# Design review: a minibinder against a bacterial antitoxin

The starting design is a 68-residue minibinder that rests its third and fourth helices against a mostly helical face of its target, a bacterial antitoxin.

Target sequence: MVDVDLIKKKLVQLREYKKQINEFKNITLNQYTNDWKTQRTIERTLQIMVESCLDIANHIISDSSFRLPNNSADTFRILSENKILPNKLMNELIRMVQFRNFIVHNYERIDGSIVTNILKKKLIVFDKFSLQIIKYLKFK

Starting binder: MSKELKELAEKLFENFDISEELKEFFIEKLSKAEDIDLVQEAFDFIEEAGLKDGDEEKVKKIVLEVIQ

Predicted starting complex, target first:
């Protein structure tokens, strides 16, 4: 039922995006705010990474016949309810969904310090997610 | 303590310079708890031990070795 090969392919893609965004891990706020091309690259790459996590989660939910999510954040709540994600990681991913929603609404000015903090301290969330999915697929 | 948790502890101790007090604390924690999430504990432990640049990638690789 769960398409393991598809999920593994998506995890490889997420790893490549993580490698790419990691080039900006130590960008300063000043560097970020003074280069609109870099801003767009970082924001879009982070958006895609969050969307990849949601896509993987939705595949698991659908193929495992879990309850239907009410919204994007609820997707990760369902994985936590089913012991695929610990609560701490669920909450970190929900905050990433909130960030992604902010980016998608182009009419709002994003605080550059939020982006630089994500790059410096929060990219590990994507590794934790990938590891939890790999563990789930191995031991399901 | 499960086989995977023992392997995790051994690999973390081999790859990080961790005080004997923290090693004992970690072993005791893993021995007493019933519902330990291996991935979460690996990252939490190294954070407690003093995370440095590059340590996250080392933890990631160690965890992969244990769960694969």
């Amino acid at each position: 039922m769960v398409d393991v090969d598809l999920i593994k392919k998506k995890l490889v893609q997420l790893r490549e995006y993580k490698k790419q965004i990691n080039e900006f891990k130590n960008i300063t706020l000043n560097q970020y705010t003074n280069d609109w091309k870099t801003q767009r690259t970082i924001e879009r790459t982070l958006q895609i990474m969050v969307e990849s996590c949601l896509d993987i989660a939705n595949h698991i939910i659908s193929d495992s016949s879990f309850r239907l999510p009410n919204n994007s954040a609820d997707t990760f709540r369902i994985l936590s309810e089913n012991k695929i994600l610990p609560n701490k990681l669920m909450n970190e991913l929900i905050r990433m969904v909130q960030f992604r929603n902010f980016i998608v609404h182009n009419y709002e000015r994003i605080d550059g310090s939020i982006v630089t903090n994500i790059l410096k301290k929060k990219l590990i969330v994507f590794d934790k997610f990938s590891l939890q999915i790999i563990k789930y697929l191995k031991f399901k | 303590m499960s086989k995977e948790l023992k392997e995790l502890a051994e690999k973390l101790f081999e790859n990080f310079d961790i005080s004997e007090e923290l090693k004992e604390f970690f072993i005791e924690k893993l021995s007493k708890a019933e519902d330990i999430d291996l991935v979460q504990e690996a990252f939490d432990f190294i954070e407690e031990a003093g995370l440095k640049d590059g340590d996250e990638e080392k933890v990631k690789k160690i965890v992969l070795e244990v769960i694969q």

Residues belong to the binder unless marked as the target's. V39, F43, V63, L64 and I67 gather around target L131. Salt bridges ring this nonpolar patch: D37 to target K135, D44 to target K88, E57 to target K18 and K60 to target D127.

All structures and effects of sequence changes are computed predictions, not measurements. Each variant is built on and compared with the reference, the best design up to that point.

## 1. E57Y+V63W+I67M

With E57Y+V63W+I67M, the binder is predicted to hold the target far less firmly. The changes remove the charge that pairs with target K18 and alter two side chains on target L131. Tryptophan may be too bulky for valine's place, but the variant has no reliable pose to confirm this.

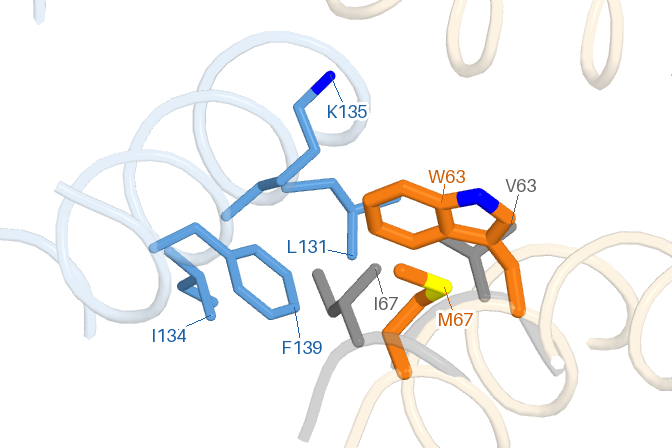
I67M and V63W overlaid on the reference pose near target L131, I134 and K135, with old side chains gray, new ones orange and target residues blue. Throughout, dashed lines are the polar contacts of just the one model drawn; a bond that most other predictions lack is treated as absent in the text.

## 2. E4V+K60V

E4V+K60V is computed to be strongly affinity-reducing, and its position on the target is uncertain. In the reference, E4 has no steady contact, while K60 lies against target D127 and pairs with its charge. Losing that salt bridge is a plausible cause, though E4V may also contribute.

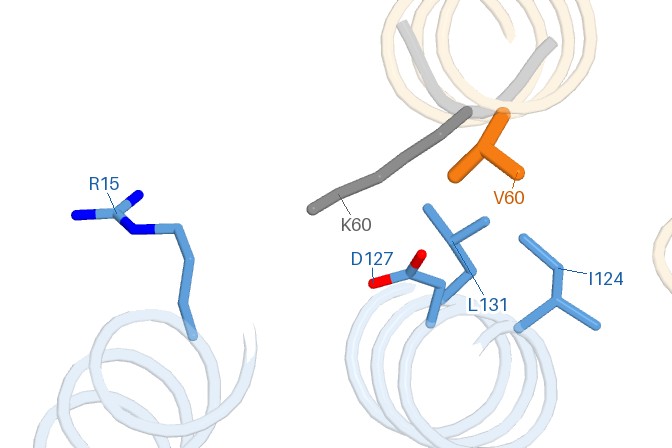
K60V overlaid on the reference pose, with target R15, I124, D127 and L131.

## 3. D44F+L64F

Under D44F+L64F, predicted affinity moves sharply downward, and no dependable pose emerges. Phenylalanine cannot replace the salt bridge from D44 to target K88, and a rigid ring may fit poorly where L64 meets target L131.

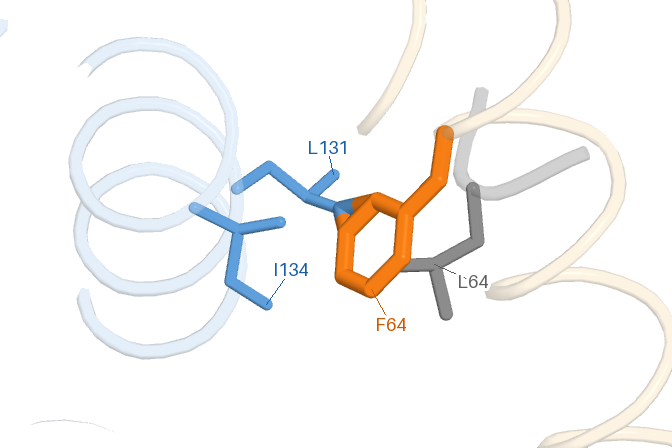
L64F beside target L131 and I134.

## 4. Q40L+F43D+E56S

The modelled interaction of the Q40L+F43D+E56S variant loses much strength against the reference. Before the changes, Q40 touches target K88, E56 touches target I124, and F43 covers target I124, K128 and L131. The new contacts are unresolved, but putting a carboxylate on that largely nonpolar surface is probably costly.

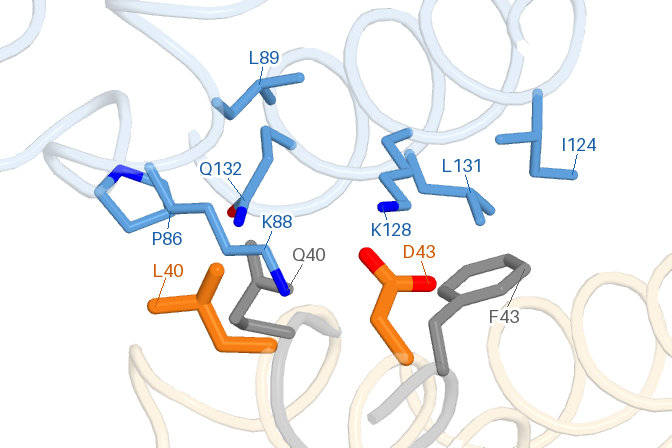
Q40L and F43D overlaid on the reference pose, with target K88, I124, K128 and L131.

## 5. F43T+E56V

With F43T+E56V, the binder is expected to grip far more weakly, and it cannot be placed with confidence. Threonine is probably too short to span target I124, K128 and L131 as F43 does. Position 56, against target I124, again changes too, so the ring's role is not isolated.

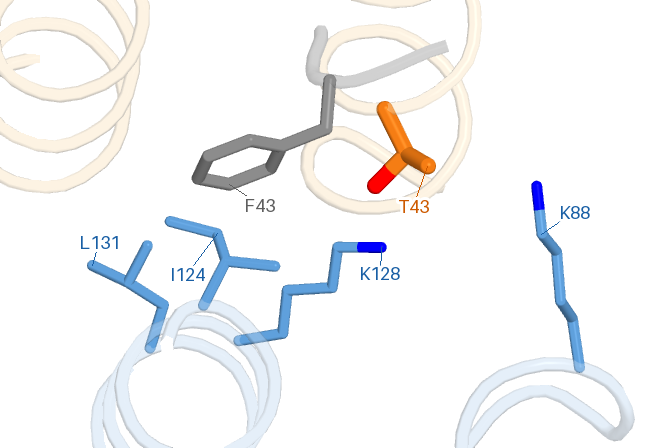
F43T overlaid on the reference pose, with target I124, K128 and L131.

## 6. E4K

E4K is predicted to be strongly affinity-enhancing and becomes the reference. Neither residue at position 4 touches the target steadily, yet helix 3 shifts its contacts. I36 gains packing against target K83, L85 and P86, while D37 lets go of target P86, Q132 and K135. The new packing may explain the gain, though how E4K brings it about is unclear.

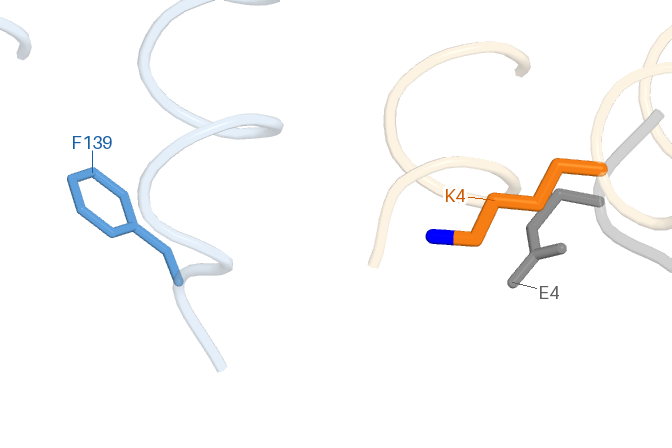
E4K with target F139.

## 7. D35E+E56D+I67A

Under D35E+E56D+I67A, computed affinity falls steeply. Position 35 keeps its backbone hydrogen bond to target K135. Position 56 leaves target I124 and sits near the like charge of target D127. Alanine at 67 still touches target K135 but no longer reaches target L131 or I134, a likely source of the loss.

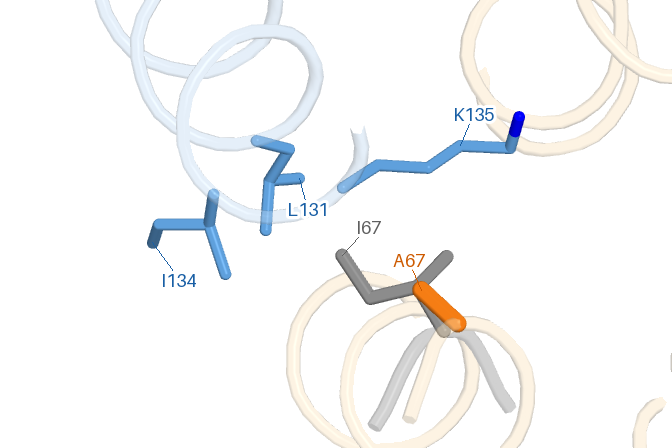
I67A with target L131, I134 and K135.

## 8. D17N+I36L+Q40R

The predicted interaction of the D17N+I36L+Q40R variant is far weaker than the reference's, with no trustworthy pose. D17 has no steady contact to lose, whereas I36 lies on target K83, L85 and P86. Q40 touches target K88 and hydrogen-bonds to target K128, so arginine there may be repelled by both lysines.

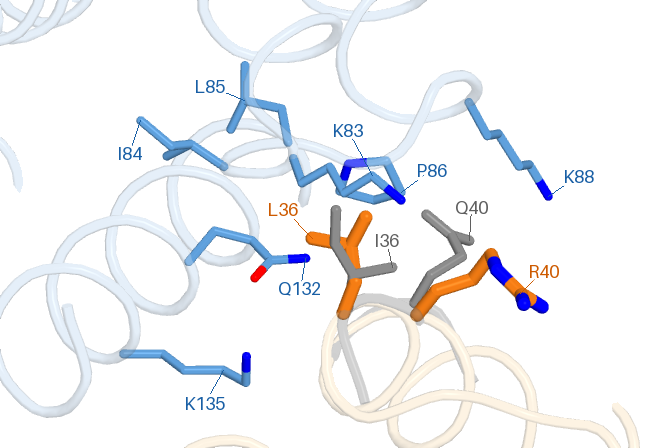
I36L and Q40R with target K83, L85, P86 and K88.

## 9. Q40D+F43Y+E56D

With Q40D+F43Y+E56D, the binder is modelled to hold the target more firmly, and all three changes carry forward. D40 forms a salt bridge with target K128 in place of a hydrogen bond, and Y43 keeps the old ring's contacts. D56 trades packing on target I124 for a salt bridge to target K18, which E57 now also engages, and K60 gains contact with target L131. The added charge pairing may outweigh the nearby negative charges of target E92 and D127, but no single change can be credited.

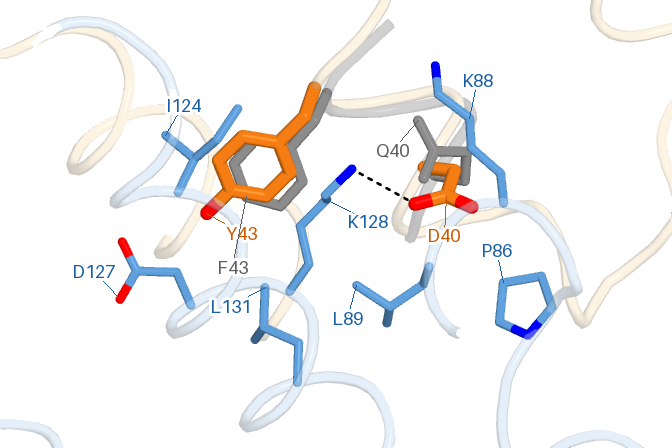
F43Y and Q40D with target K88, I124, K128 and L131.

## 10. I36L+D44Y+Q68L

The prediction for I36L+D44Y+Q68L is a large reduction in affinity. L36 keeps isoleucine's partners, and L68 settles against target I134 and K138, where glutamine made only glancing contacts. However, Y44 gives up the salt bridge to target K88, E57 loses target K18, and I67 loses target I134. The new packing apparently cannot compensate.

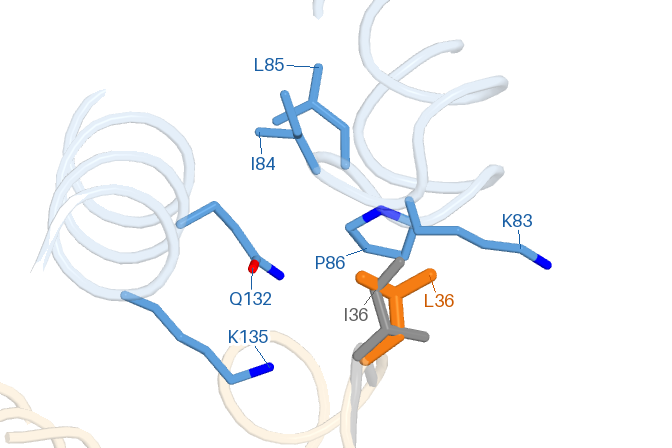
I36L with target K83, L85, P86 and Q132.

## 11. K4E

Under K4E, expected affinity moves far downward. Position 4 still has no steady contact, but I36 loses target K83, L85 and P86, while D37 returns to target P86 and Q132. This largely reverses variant 6 and supports the inference that I36 packing matters.

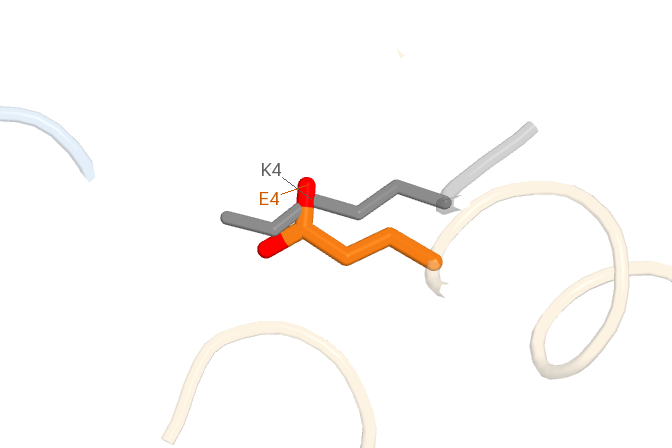
K4E, with no target residue close enough to be drawn.

## 12. K4E+D37E

The computed interaction of the K4E+D37E variant gains strength over the reference, which it replaces. Since K4E alone is harmful, D37E accounts for the rescue. Position 4 still lacks a steady partner, and E37, like D37, only grazes target P86. However, I36 keeps its packing and adds target I84, and D35 gains a salt bridge to target K135. The longer glutamate may disfavor the competing arrangement that D37 adopts in variant 11.

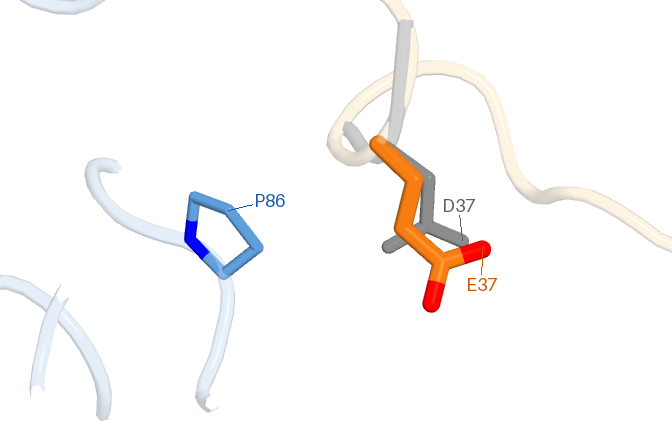
D37E beside target P86.

## 13. D44N+E57D+V63L

With D44N+E57D+V63L, the predicted hold on the target is much looser. N44 makes a hydrogen bond to target K88 instead of a salt bridge. The shorter D57 no longer pairs with target K18, and D56 loses that partner too. L63 stays on target L131, so the lost charge pairs are the likelier explanation.

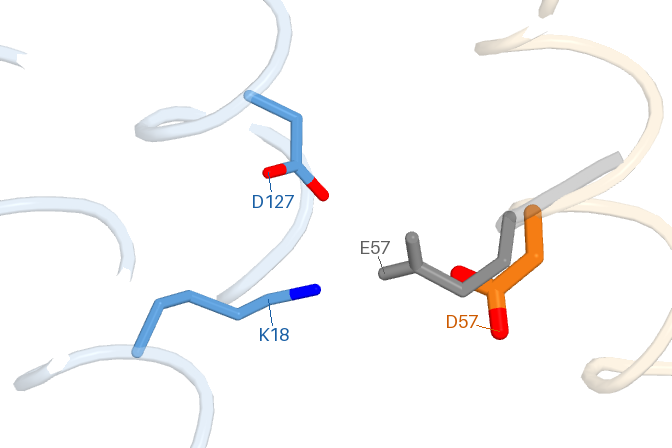
E57D with target K18 and D127.

## 14. D40Y+D53Q+L64Y

D40Y+D53Q+L64Y is modelled as strongly affinity-reducing and yields no clear binding pose. It removes the charge facing target K128, alters the residue touching target K25, and puts a larger, more polar side chain where L64 meets target L131 and I134. Any of these could contribute.

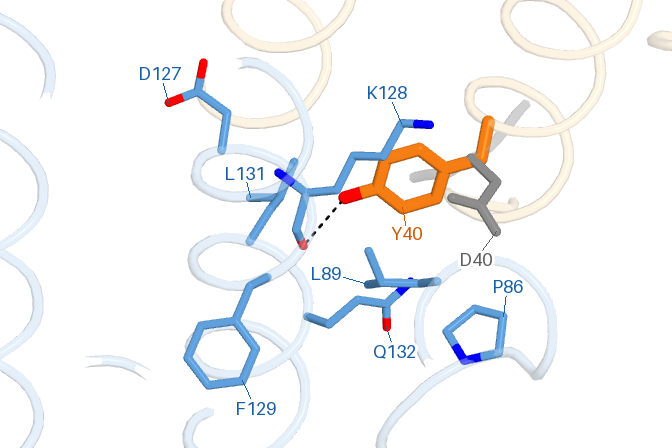
D40Y with target P86, L89, K128 and Q132.

## 15. K60R+L64I

Under K60R+L64I, predicted affinity hardly moves, and the reference stands. R60 keeps target L131 but leaves target D127 to lie against target R15, despite their like charges. I64 keeps target L131 but loses target I134, and I36 loses target I84. New contacts may offset these losses: E57 pairs with target R15, and Y43 reaches target D127.

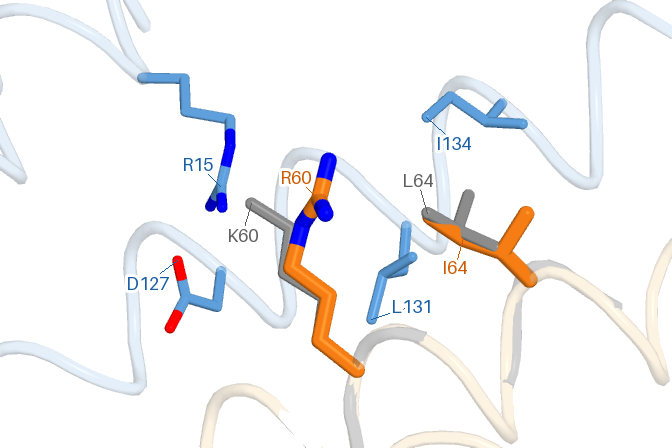
K60R and L64I with target R15, D127, L131 and I134.

## 16. V39H+Y43I

The expected interaction of the V39H+Y43I variant is much weaker than the reference's, and its pose is unsettled. V39 and Y43 both lie against target K128 and L131 in the reference. Histidine may be too large and polar for the first site, and isoleucine lacks the broad ring of the second.

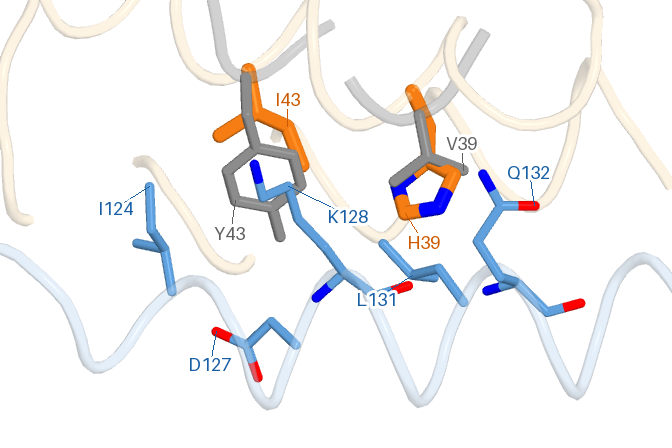
V39H and Y43I overlaid on the reference pose, with target I124, K128, L131 and Q132.

## 17. I36S+E37V+Q68D

With I36S+E37V+Q68D, the binder is computed to hold far less firmly. S36 keeps the backbone hydrogen bond to target Q132 but loses all packing along the target's K83–P86 loop, probably the main cost. Position 37 still only brushes target P86, and D68 exchanges contact with target I134 for a salt bridge to target K138.

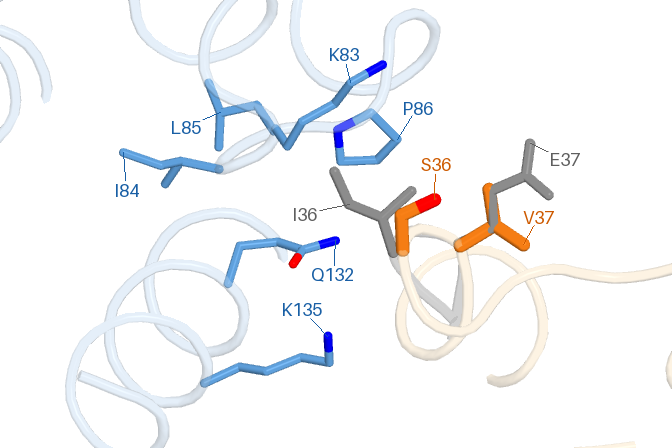
I36S and E37V with target K83, I84, L85, P86 and Q132.

## 18. E4L+I36V

E4L+I36V is predicted to be affinity-reducing. L4 gains contact with target F139, but the smaller V36 loses target I84 while keeping the rest of the loop. The salt bridges from D35 to target K135 and D56 to target K18 also disappear. Together these losses appear to outweigh the new contact.

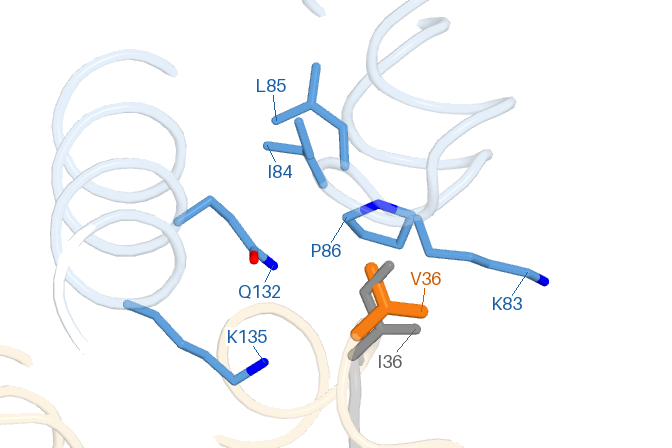
I36V with target K83, I84, L85 and P86.

## 19. Y43F+K61E+L64E

Under Y43F+K61E+L64E, modelled affinity drops sharply, leaving no reliable pose. Phenylalanine at 43 makes the same contacts as tyrosine in earlier designs, and K61 has no steady partner. Suspicion therefore falls on L64E, which puts a charge where leucine meets target L131 and I134.

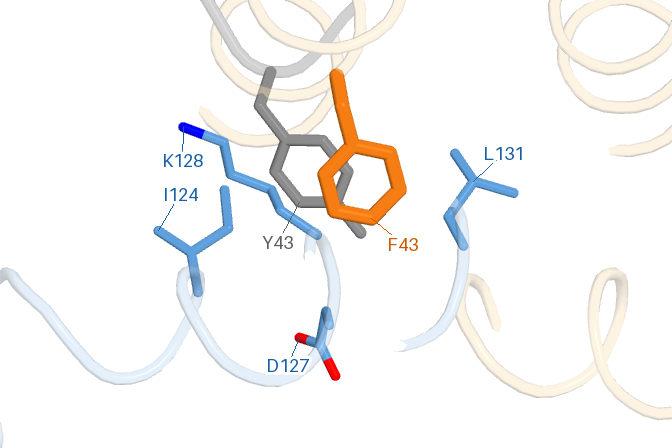
Y43F with target I124, D127, K128 and L131.

## What the predictions favor

The best design is variant 12, predicted to bind far better than the start and with a confidently modelled interface. It carries D37E+Q40D+F43Y+E56D, with position 4 back at glutamate.

Final binder: MSKELKELAEKLFENFDISEELKEFFIEKLSKAEDIELVDEAYDFIEEAGLKDGDDEKVKKIVLEVIQ

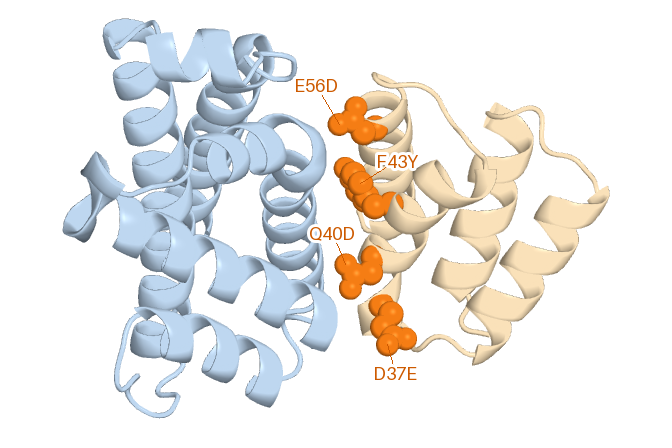
The final complex, with the target pale blue, the binder pale orange and side chains that differ from the start as orange spheres.

The predictions favor a nonpolar core around target L131: compact V39 and V63, an aromatic ring at 43, and aliphatic side chains at 64 and 67. They also favor isoleucine at 36 against the target's K83–P86 loop, an arrangement seen with either K4 or E37.

Around this core, they favor acidic side chains facing lysines: D35 for target K135, D40 for target K128, D44 for target K88, and D56 and E57 for target K18. Position 60 appears to suit a long, positive side chain.

Variants that add charge or much bulk to the core, shrink 36, 43 or 67, or remove the surrounding salt-bridging acids all fare worse in the predictions. Most combine several changes, so this overall pattern is better supported than any single preference.